# Mutating a minibinder against a DUF2383 domain-containing protein

The target is a bacterial DUF2383 domain-containing protein.

Target sequence: MEPLTKDLLAAAERQWEAHGSDSYNLTLQVEAARMEKVVYDMVVRSGKIAAMKRNGQDIPPEHAEDYSISGLFHLLRQELRLMEKGADGTPDALAEVFARFDPQTGRLDRYRRTTIKNRFLRLQVLKYEVGATASND

Starting binder sequence: MLSPEELARILKRYAEAILRNPDALTDEEKERFRRYYARYLRAREIYAKRPGVFSLSLFILLQRAEAVLEAQ

Predicted starting complex, target first:
């Protein structure tokens, strides 16, 4: 994993635009201090969440938060915007933020932020499958 | 009683204010943020079935705001 920077995110976004997909299945694991682990299973079609489960329970798509790959890019742009309160877009001393992007598609693979007292947030893509066939049928 | 949606909105406003300038808040306002955030964390499992209430975007703001206050 590398420190999250504007340049790293922009390069990943360019790769996703060039080589990504608008239709895929996605499994996202979320871990954080003082929070139970959450696993999202998502079916994305035409850039929209068509189906979502949270820890195995169906979430109506109209109520689903957008944690698609595009939604995760939006989340990381928010993180960079918050870090701009440090000098020149570098991370401030209050948080260490790291990410890894898949070099083939530019999608997020792993994300970790840690604040003081080891209050962490960790995102990990457990599965990314292009196509109509879903593992969560 | 505060609804889950009202609690989330209040916490967002406090977090944004803390991130902008924590010294503009009184000690009472900072303590109110801490109490509401603790309530949010305790109730999050109940709210976990309400997708619009718990979000990663809000959680990132809350974590950063808490860190700012702890660093003071």
């Amino acid at each position: 994993m590398e420190p999250l920077t504007k340049d790293l995110l922009a390069a990943a976004e360019r790769q996703w635009e060039a080589h990504g997909s608008d239709s895929y299945n996605l499994t996202l694991q979320v871990e954080a201090a003082r929070m139970e682990k959450v696993v999202y299973d998502m079916v994305v079609r035409s850039g929209k969440i068509a189906a979502m489960k949270r820890n195995g329970q169906d979430i109506p798509p109209e109520h689903a938060e957008d944690y698609s790959i595009s939604g995760l890019f939006h989340l990381l742009r928010q993180e960079l915007r918050l870090m701009e309160k440090g000098a020149d877009g570098t991370p401030d001393a209050l948080a260490e933020v790291f990410a890894r992007f898949d070099p083939q598609t530019g999608r997020l693979d792993r994300y970790r932020r840690t604040t003081i007292k080891n209050r962490f947030l960790r995102l990990q893509v457990l599965k990314y499958e292009v196509g109509a066939t879903a593992s969560n049928d | 009683m505060l609804s889950p949606e009202e609690l989330a909105r209040i916490l967002k406003r406090y977090a944004e204010a803390i991130l902008r300038n924590p010294d503009a808040l009184t000690d009472e306002e900072k303590e109110r943020f801490r109490r509401y955030y603790a309530r949010y964390l305790r109730a999050r499992e109940i709210y976990a079935k309400r997708p619009g209430v718990f979000s990663l975007s809000l959680f990132i703001l809350l974590q950063r705001a808490e860190a700012v206050l702890e660093a003071q």

Every structure and outcome described here comes from computational prediction, not from measurement.

## Step 1: E45N and S55T

Binder residue E45, in helix 2, lies close to the target's E36, which is also negatively charged. S55, in the loop leading to helix 3, rests against the target's E65.

Together the mutations score above the starting design and are kept, making this the incumbent, the best design so far. N45 hydrogen-bonds to E36, while T55 stays against E65. Replacing charge repulsion with a hydrogen bond is a plausible reason for the gain, though neither mutation is tested alone.

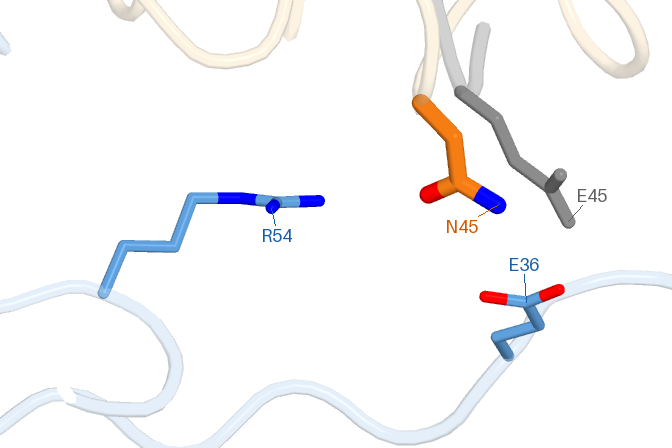
E45N beside target residues E36 and R54, with the old side chain in gray, the new one in orange and the target's residues in blue. Only one of the repeated predictions is pictured each time, with dashes for its possible hydrogen bonds; the text follows the consensus of the predictions, so the two can differ.

## Step 2: R44K and E66Q

R44, in helix 2, touches the target's M35. E66, in helix 3, forms salt bridges with the target's R34 and R119.

Computed binding goes down sharply, and the incumbent stays. K44 still touches M35 and adds a hydrogen bond to the backbone of R34, but Q66 only grazes R119. Glutamine has about the size of glutamate without its charge, so the lost salt bridges are the likelier cause.

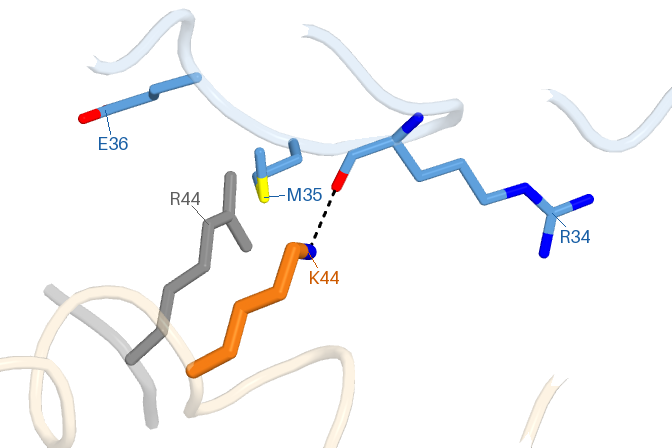
R44K with target residues R34, M35 and E36.

## Step 3: L41F and V68I

Both mutations enlarge a hydrophobic side chain. L41, in helix 2, lies against the target's R34 and M35, and V68, in helix 3, just reaches the target's L94.

The pair is expected to hurt badly and is dropped. I68 makes fuller contact with L94, but F41 leaves R34 and M35 and merely brushes A33. The binder's loop also loses contacts around the target's H63. A rigid ring may fit poorly where leucine sat.

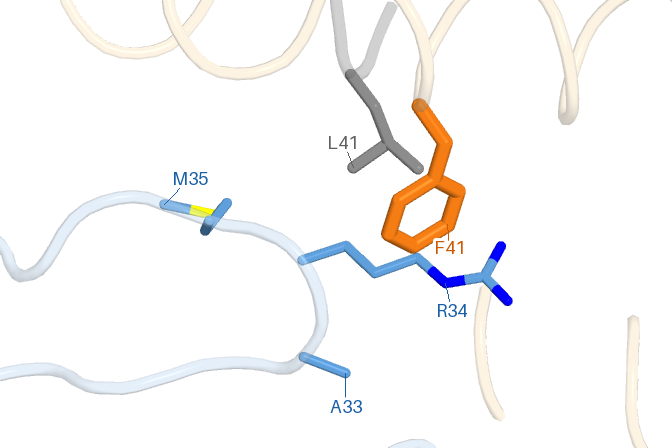
L41F with target residues A33, R34 and M35.

## Step 4: E70Q and A71L

Near the end of helix 3, E70 lies along the target's I116 and K117 and forms a salt bridge with R119. Its neighbor A71 touches the target's L94.

This variant scores below the incumbent. Q70 keeps the packing but loses the salt bridge, while L71 reaches I116 as well as L94. The added hydrophobic contact apparently does not make up for removing a negative charge from beside these basic target residues.

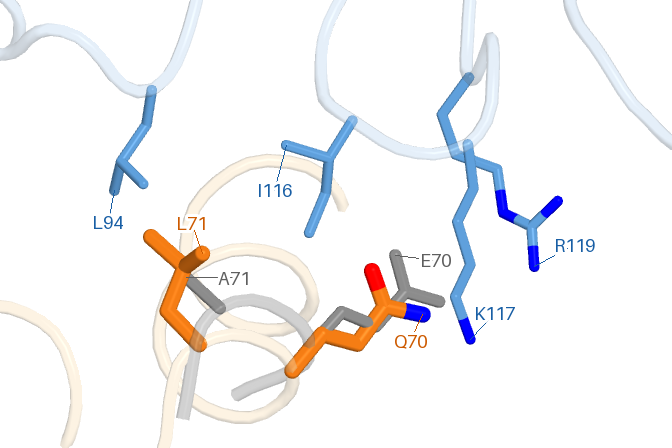
E70Q and A71L with target residues L94, I116, K117 and R119.

## Step 5: S57R and Q63E

S57, early in helix 3, hydrogen-bonds to the target's E65 and, through its backbone, to Q78. Farther along, Q63 hydrogen-bonds to the target's R113 and the backbone of F120.

The mutations are predicted to destabilize the complex severely. The binder shifts, with R57 lying against the target's H74 and L75 and bonding to the backbone of G71. E63 gains a salt bridge to R113 but loses the bond to F120. A new charge pair may be poor compensation for the hydrogen bonds that positioned the helix.

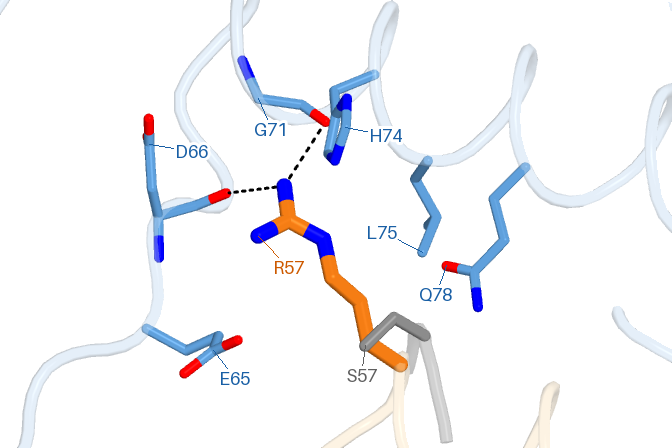
S57R with target residues E65, G71, H74, L75 and Q78.

## Step 6: L56Y and A67V

L56 begins helix 3, nestled among the target's V30, Y67, L75 and L123. A67, three turns later, sits against the target's T115.

Computed binding goes far down. Y56 keeps its backbone hydrogen bonds and touches Y67 and L121, but gives up V30, L75 and L123. V67 adds contacts with the target's L94 and R119. The hydrophobic pocket probably suits leucine better than the longer, polar-tipped tyrosine, although valine's weak preference for helices could also contribute.

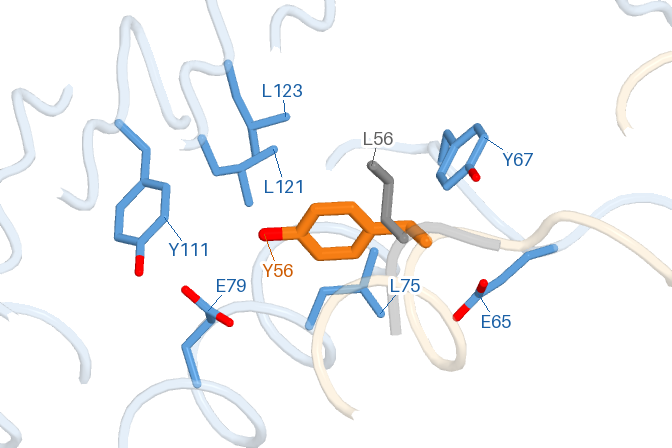
L56Y with target residues including Y67, L75, L121 and L123.

## Step 7: F59M and A67W

In helix 3, the ring of F59 covers the target's A32, M35 and L121, while the small A67 meets T115.

The result scores far below the incumbent. M59 retains only M35, and W67 spreads over the target's P91, D92, L94, T115 and I116. Touching more residues does not guarantee a better fit: the loss may come from thinner packing at 59, excess bulk at 67, or both.

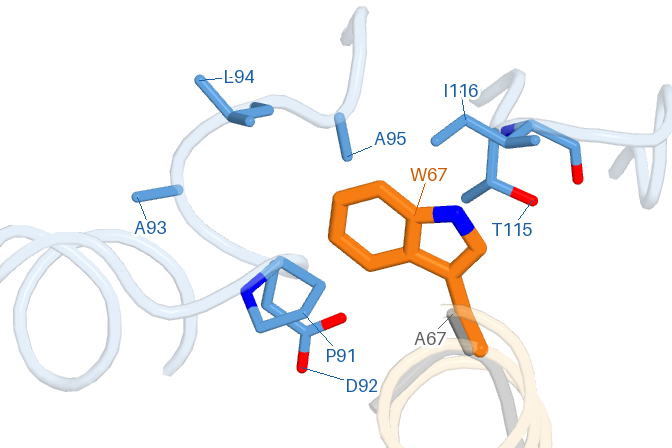
A67W with target residues including P91, D92, L94, T115 and I116.

## Step 8: P51R and E66S

The binder's loop residue P51 rests on the target's I59, H63 and A64. E66 pairs with the target's R34 and R119.

These mutations are expected to reduce affinity greatly. R51 finds no lasting partner, and S66 hardly reaches R119. As in step 2, a large drop accompanies removal of the charge at 66, though the lost loop packing may share the blame.

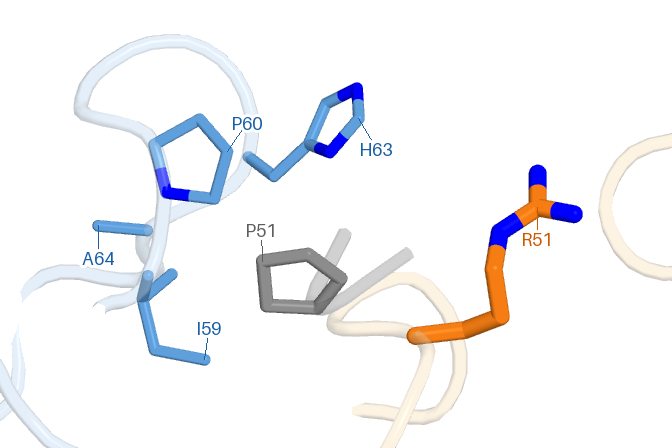
P51R with target residues I59, P60, H63 and A64.

## Step 9: L41Y and L61V

L41 contacts the target's R34 and M35 from helix 2, and L61 contacts the target's L82 from helix 3.

The combination is expected to hurt. The binder settles into a different position, with Y41 against the target's R119, while the shorter V61 loses L82 and only skims Q78. Each leucine seems to fit its own patch better than its replacement does, but their contributions cannot be separated.

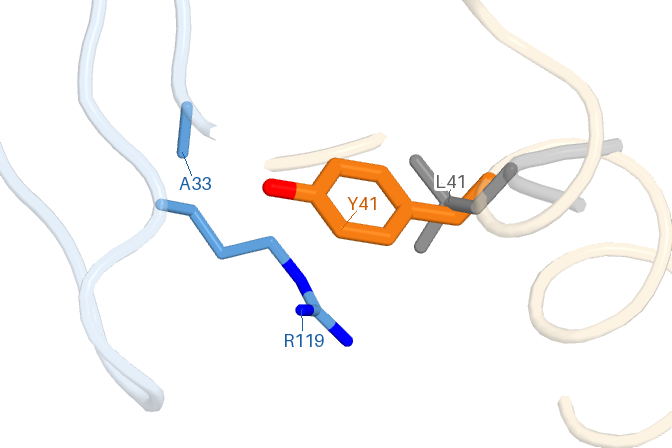
L41Y with target residues A33 and R119, the old binder superimposed on the new pose.

## Step 10: L41F and P51R

Two earlier mutations now appear together. They replace L41, which touches the target's R34 and M35, and P51, which touches its I59, H63 and A64.

Computed binding goes down. F41 keeps only R34, and R51 only H63, so reduced packing is a reasonable explanation. The drop is smaller than in steps 3 and 8, which suggests that V68I and E66S mattered there, or that the effects do not simply add.

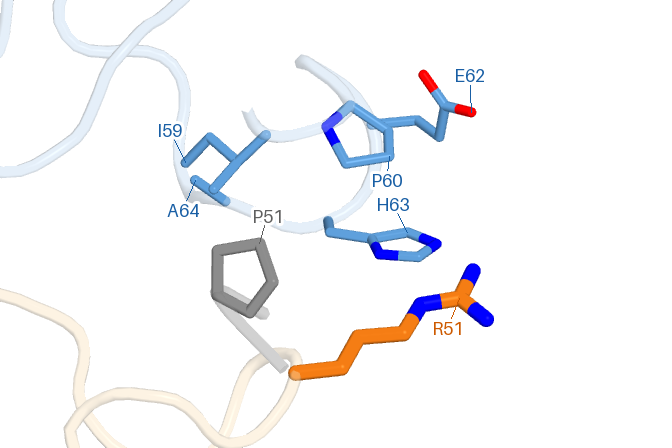
P51R with target residues I59, P60, E62, H63 and A64.

## Step 11: F59W and E66N

Both positions are in helix 3, where F59 lies over the target's A32, M35 and L121, and E66 bridges its R34 and R119.

The pair is predicted to destabilize the complex strongly. W59 keeps the same partners as phenylalanine, whereas N66 loses the salt bridges and makes only faint contact with R119. This again points to the charge at 66, without showing that tryptophan at 59 is harmless.

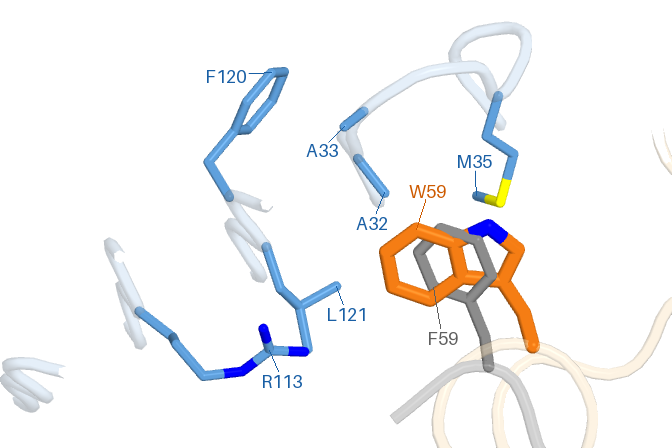
F59W with target residues including A32, M35 and L121.

## Step 12: L41I and R44A

These positions lie about a turn apart in helix 2. L41 touches the target's R34 and M35, and R44 also leans on M35.

The variant scores about level with the incumbent and is not adopted. I41 preserves leucine's contacts, and even the small A44 still reaches M35. In this sequence, at least, the long charged side chain at 44 appears dispensable.

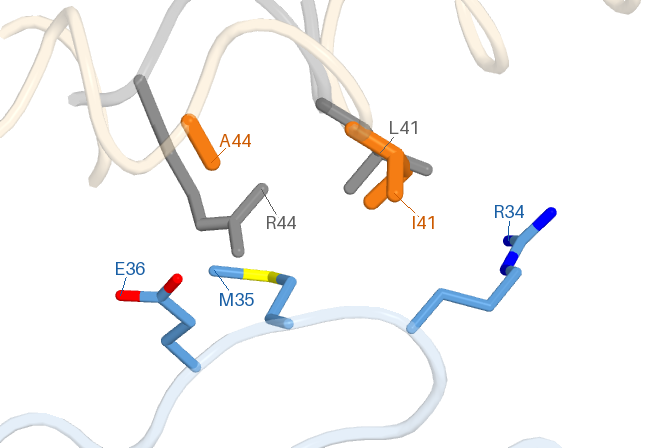
L41I and R44A with target residues R34, M35 and E36.

## Step 13: P51A and R64Y

P51 sits in the loop against the target's I59, H63 and A64. R64, in the middle of helix 3, touches the target's L82 and forms a salt bridge with D92, but also lies near its positively charged R113.

The mutations are expected to enhance affinity, and both enter the new incumbent. A51 keeps only the contact with A64. Y64 hydrogen-bonds to the target's E79 and fits against E79, L82, M83, A95 and R113. Relief of the repulsion with R113 is a likely benefit, perhaps aided by the ring's packing, though P51A may contribute too.

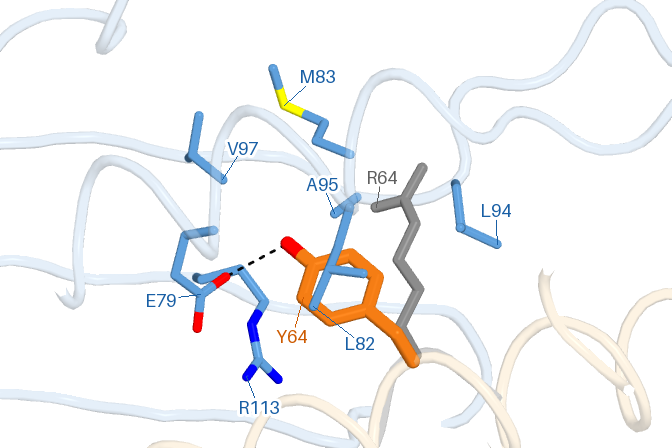
R64Y with target residues including E79, L82, M83, A95 and R113.

## Step 14: E31R and E70D

E31, in helix 2, has no persistent contact with the target. E70 lies against the target's I116 and K117 and pairs with R119.

Computed binding is essentially unchanged, so the incumbent from step 13 stays. R31 also has no regular partner. D70 loses the packing but keeps the salt bridge. Read alongside step 4, this suggests that charge matters more than length at position 70.

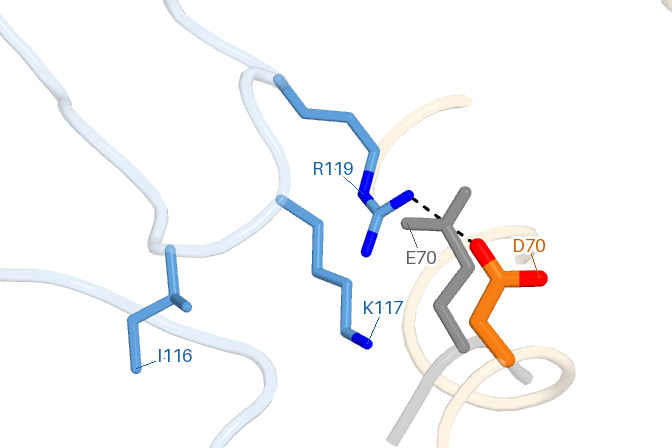
E70D with target residues I116, K117 and R119.

## Step 15: L41I and S57R

In the current incumbent, L41 touches just the target's R34. S57 hydrogen-bonds to the target's E65 through both side chain and backbone, and to Q78 through its backbone.

This design scores below the incumbent. I41 touches R34 and M35, while R57 keeps the bond to Q78 but loses those to E65. Arginine also lost E65 in step 5, so serine's small hydroxyl side chain probably suits this spot better. A cost from L41I remains possible.

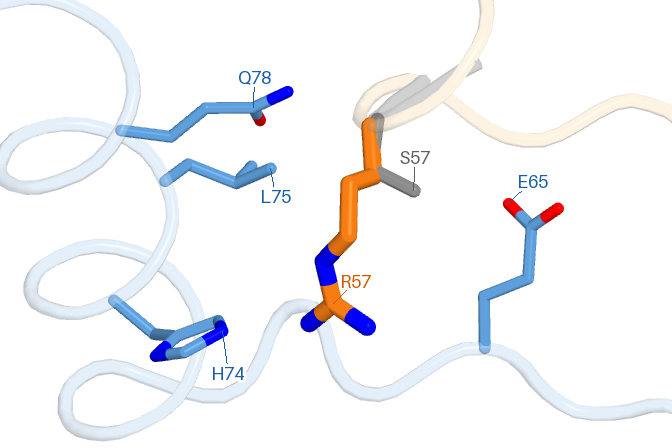
S57R with target residues E65, H74, L75 and Q78.

## Step 16: L41I and R44A

The mutations of step 12 return, now in a binder carrying A51 and Y64. Here L41 rests on the target's R34, and R44 on its M35.

This time they are expected to reduce affinity substantially. I41 contacts R34 and M35, but A44 scarcely reaches M35. Farther away, binder residues G52, T55 and L56 lose contacts with the target's H63, E65 and V30, respectively. The local changes do not readily explain so large a drop, and tolerance in one sequence evidently need not carry over to another.

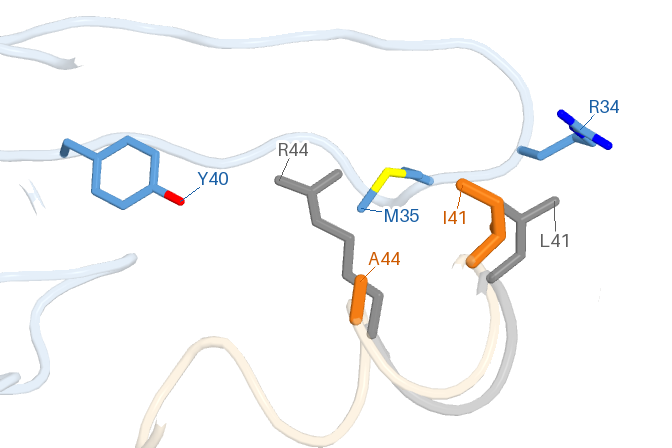
L41I and R44A with target residues R34, M35 and Y40.

## Step 17: Y64N and E70D

Y64 hydrogen-bonds to the target's E79 and lies among L82, M83, A95 and R113. E70 contacts the target's I116, K117 and R119.

Predicted affinity holds about steady, and the incumbent is retained. N64 touches the target's L94 and hydrogen-bonds to R113. D70 stays against I116 and K117, and its salt bridge is now with K117. That a small neutral residue can stand in for tyrosine suggests step 13 owed more to removing arginine than to adding a ring.

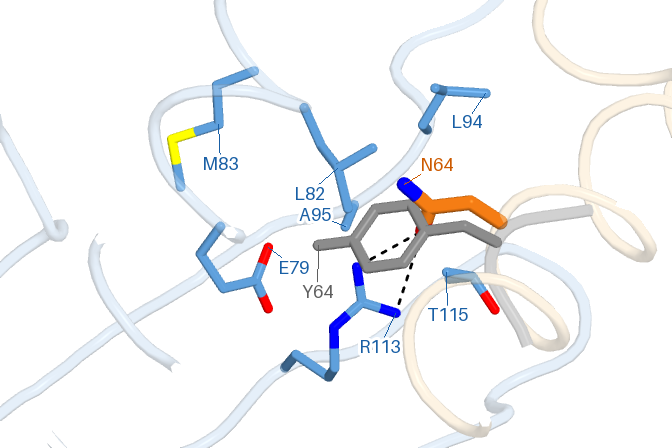
Y64N with target residues including E79, L82, L94 and R113.

## Step 18: Y64E and E66D

Y64 sits between the target's acidic E79 and basic R113, while E66 forms salt bridges with its R34 and R119.

The variant scores far below the incumbent. No reliable arrangement of the complex is predicted, so there are no new contacts to interpret. On chemical grounds, E64 might be repelled by E79, and D66 might be too short to span the arginines, but both ideas are conjecture.

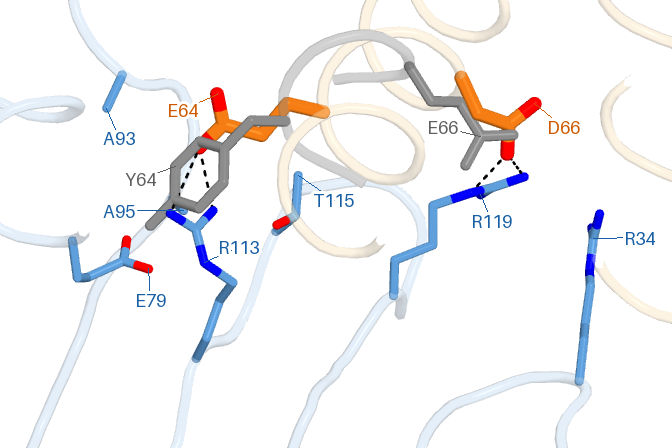
Y64E and E66D with target residues including R34, E79, R113 and R119.

## The final design: E45N, P51A, S55T and R64Y

The best design overall is the incumbent from step 13, which also carries the mutations of step 1. It scores far above the starting binder, and its interface is predicted with confidence.

Final binder sequence: MLSPEELARILKRYAEAILRNPDALTDEEKERFRRYYARYLRARNIYAKRAGVFTLSLFILLQYAEAVLEAQ

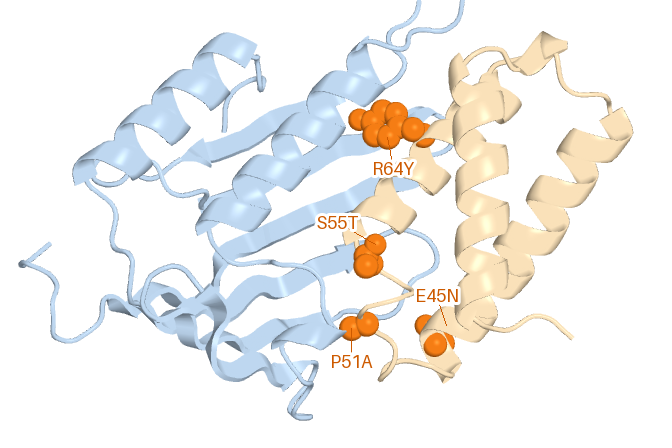
The whole final complex, with the target in pale blue, the binder in pale orange and the side chains that differ from the start as orange spheres.

## What this target wants from a binder

Because the mutations come in pairs, preferences at single positions are inferences. In the predictions, helix 3 carries most of the interface. They favor leucine at 56 for the pocket formed by the target's V30, Y67 and L75, phenylalanine at 59 over its A32 and M35, and leucine at 61 against its L82. The binder's I60 also packs here but is never varied. Hydrogen bonds from S57 and Q63 appear to position the helix, and a small alanine is favored at 67.

The predictions also favor matching the target's charges. The clearest signal is glutamate at 66, facing the target's R34 and R119, since every design that replaces it fares far worse. Position 70 accepts either glutamate or aspartate. Neutral residues are favored where like charges would meet: asparagine at 45 beside the target's E36, and tyrosine or asparagine at 64 between its E79 and R113.

The computed results argue against aromatic rings at 41, arginine at 51 or 57, tyrosine at 56, larger side chains at 67 and loss of the negative charge at 66 or 70. They also favor keeping L41 and R44 once A51 and Y64 are in place.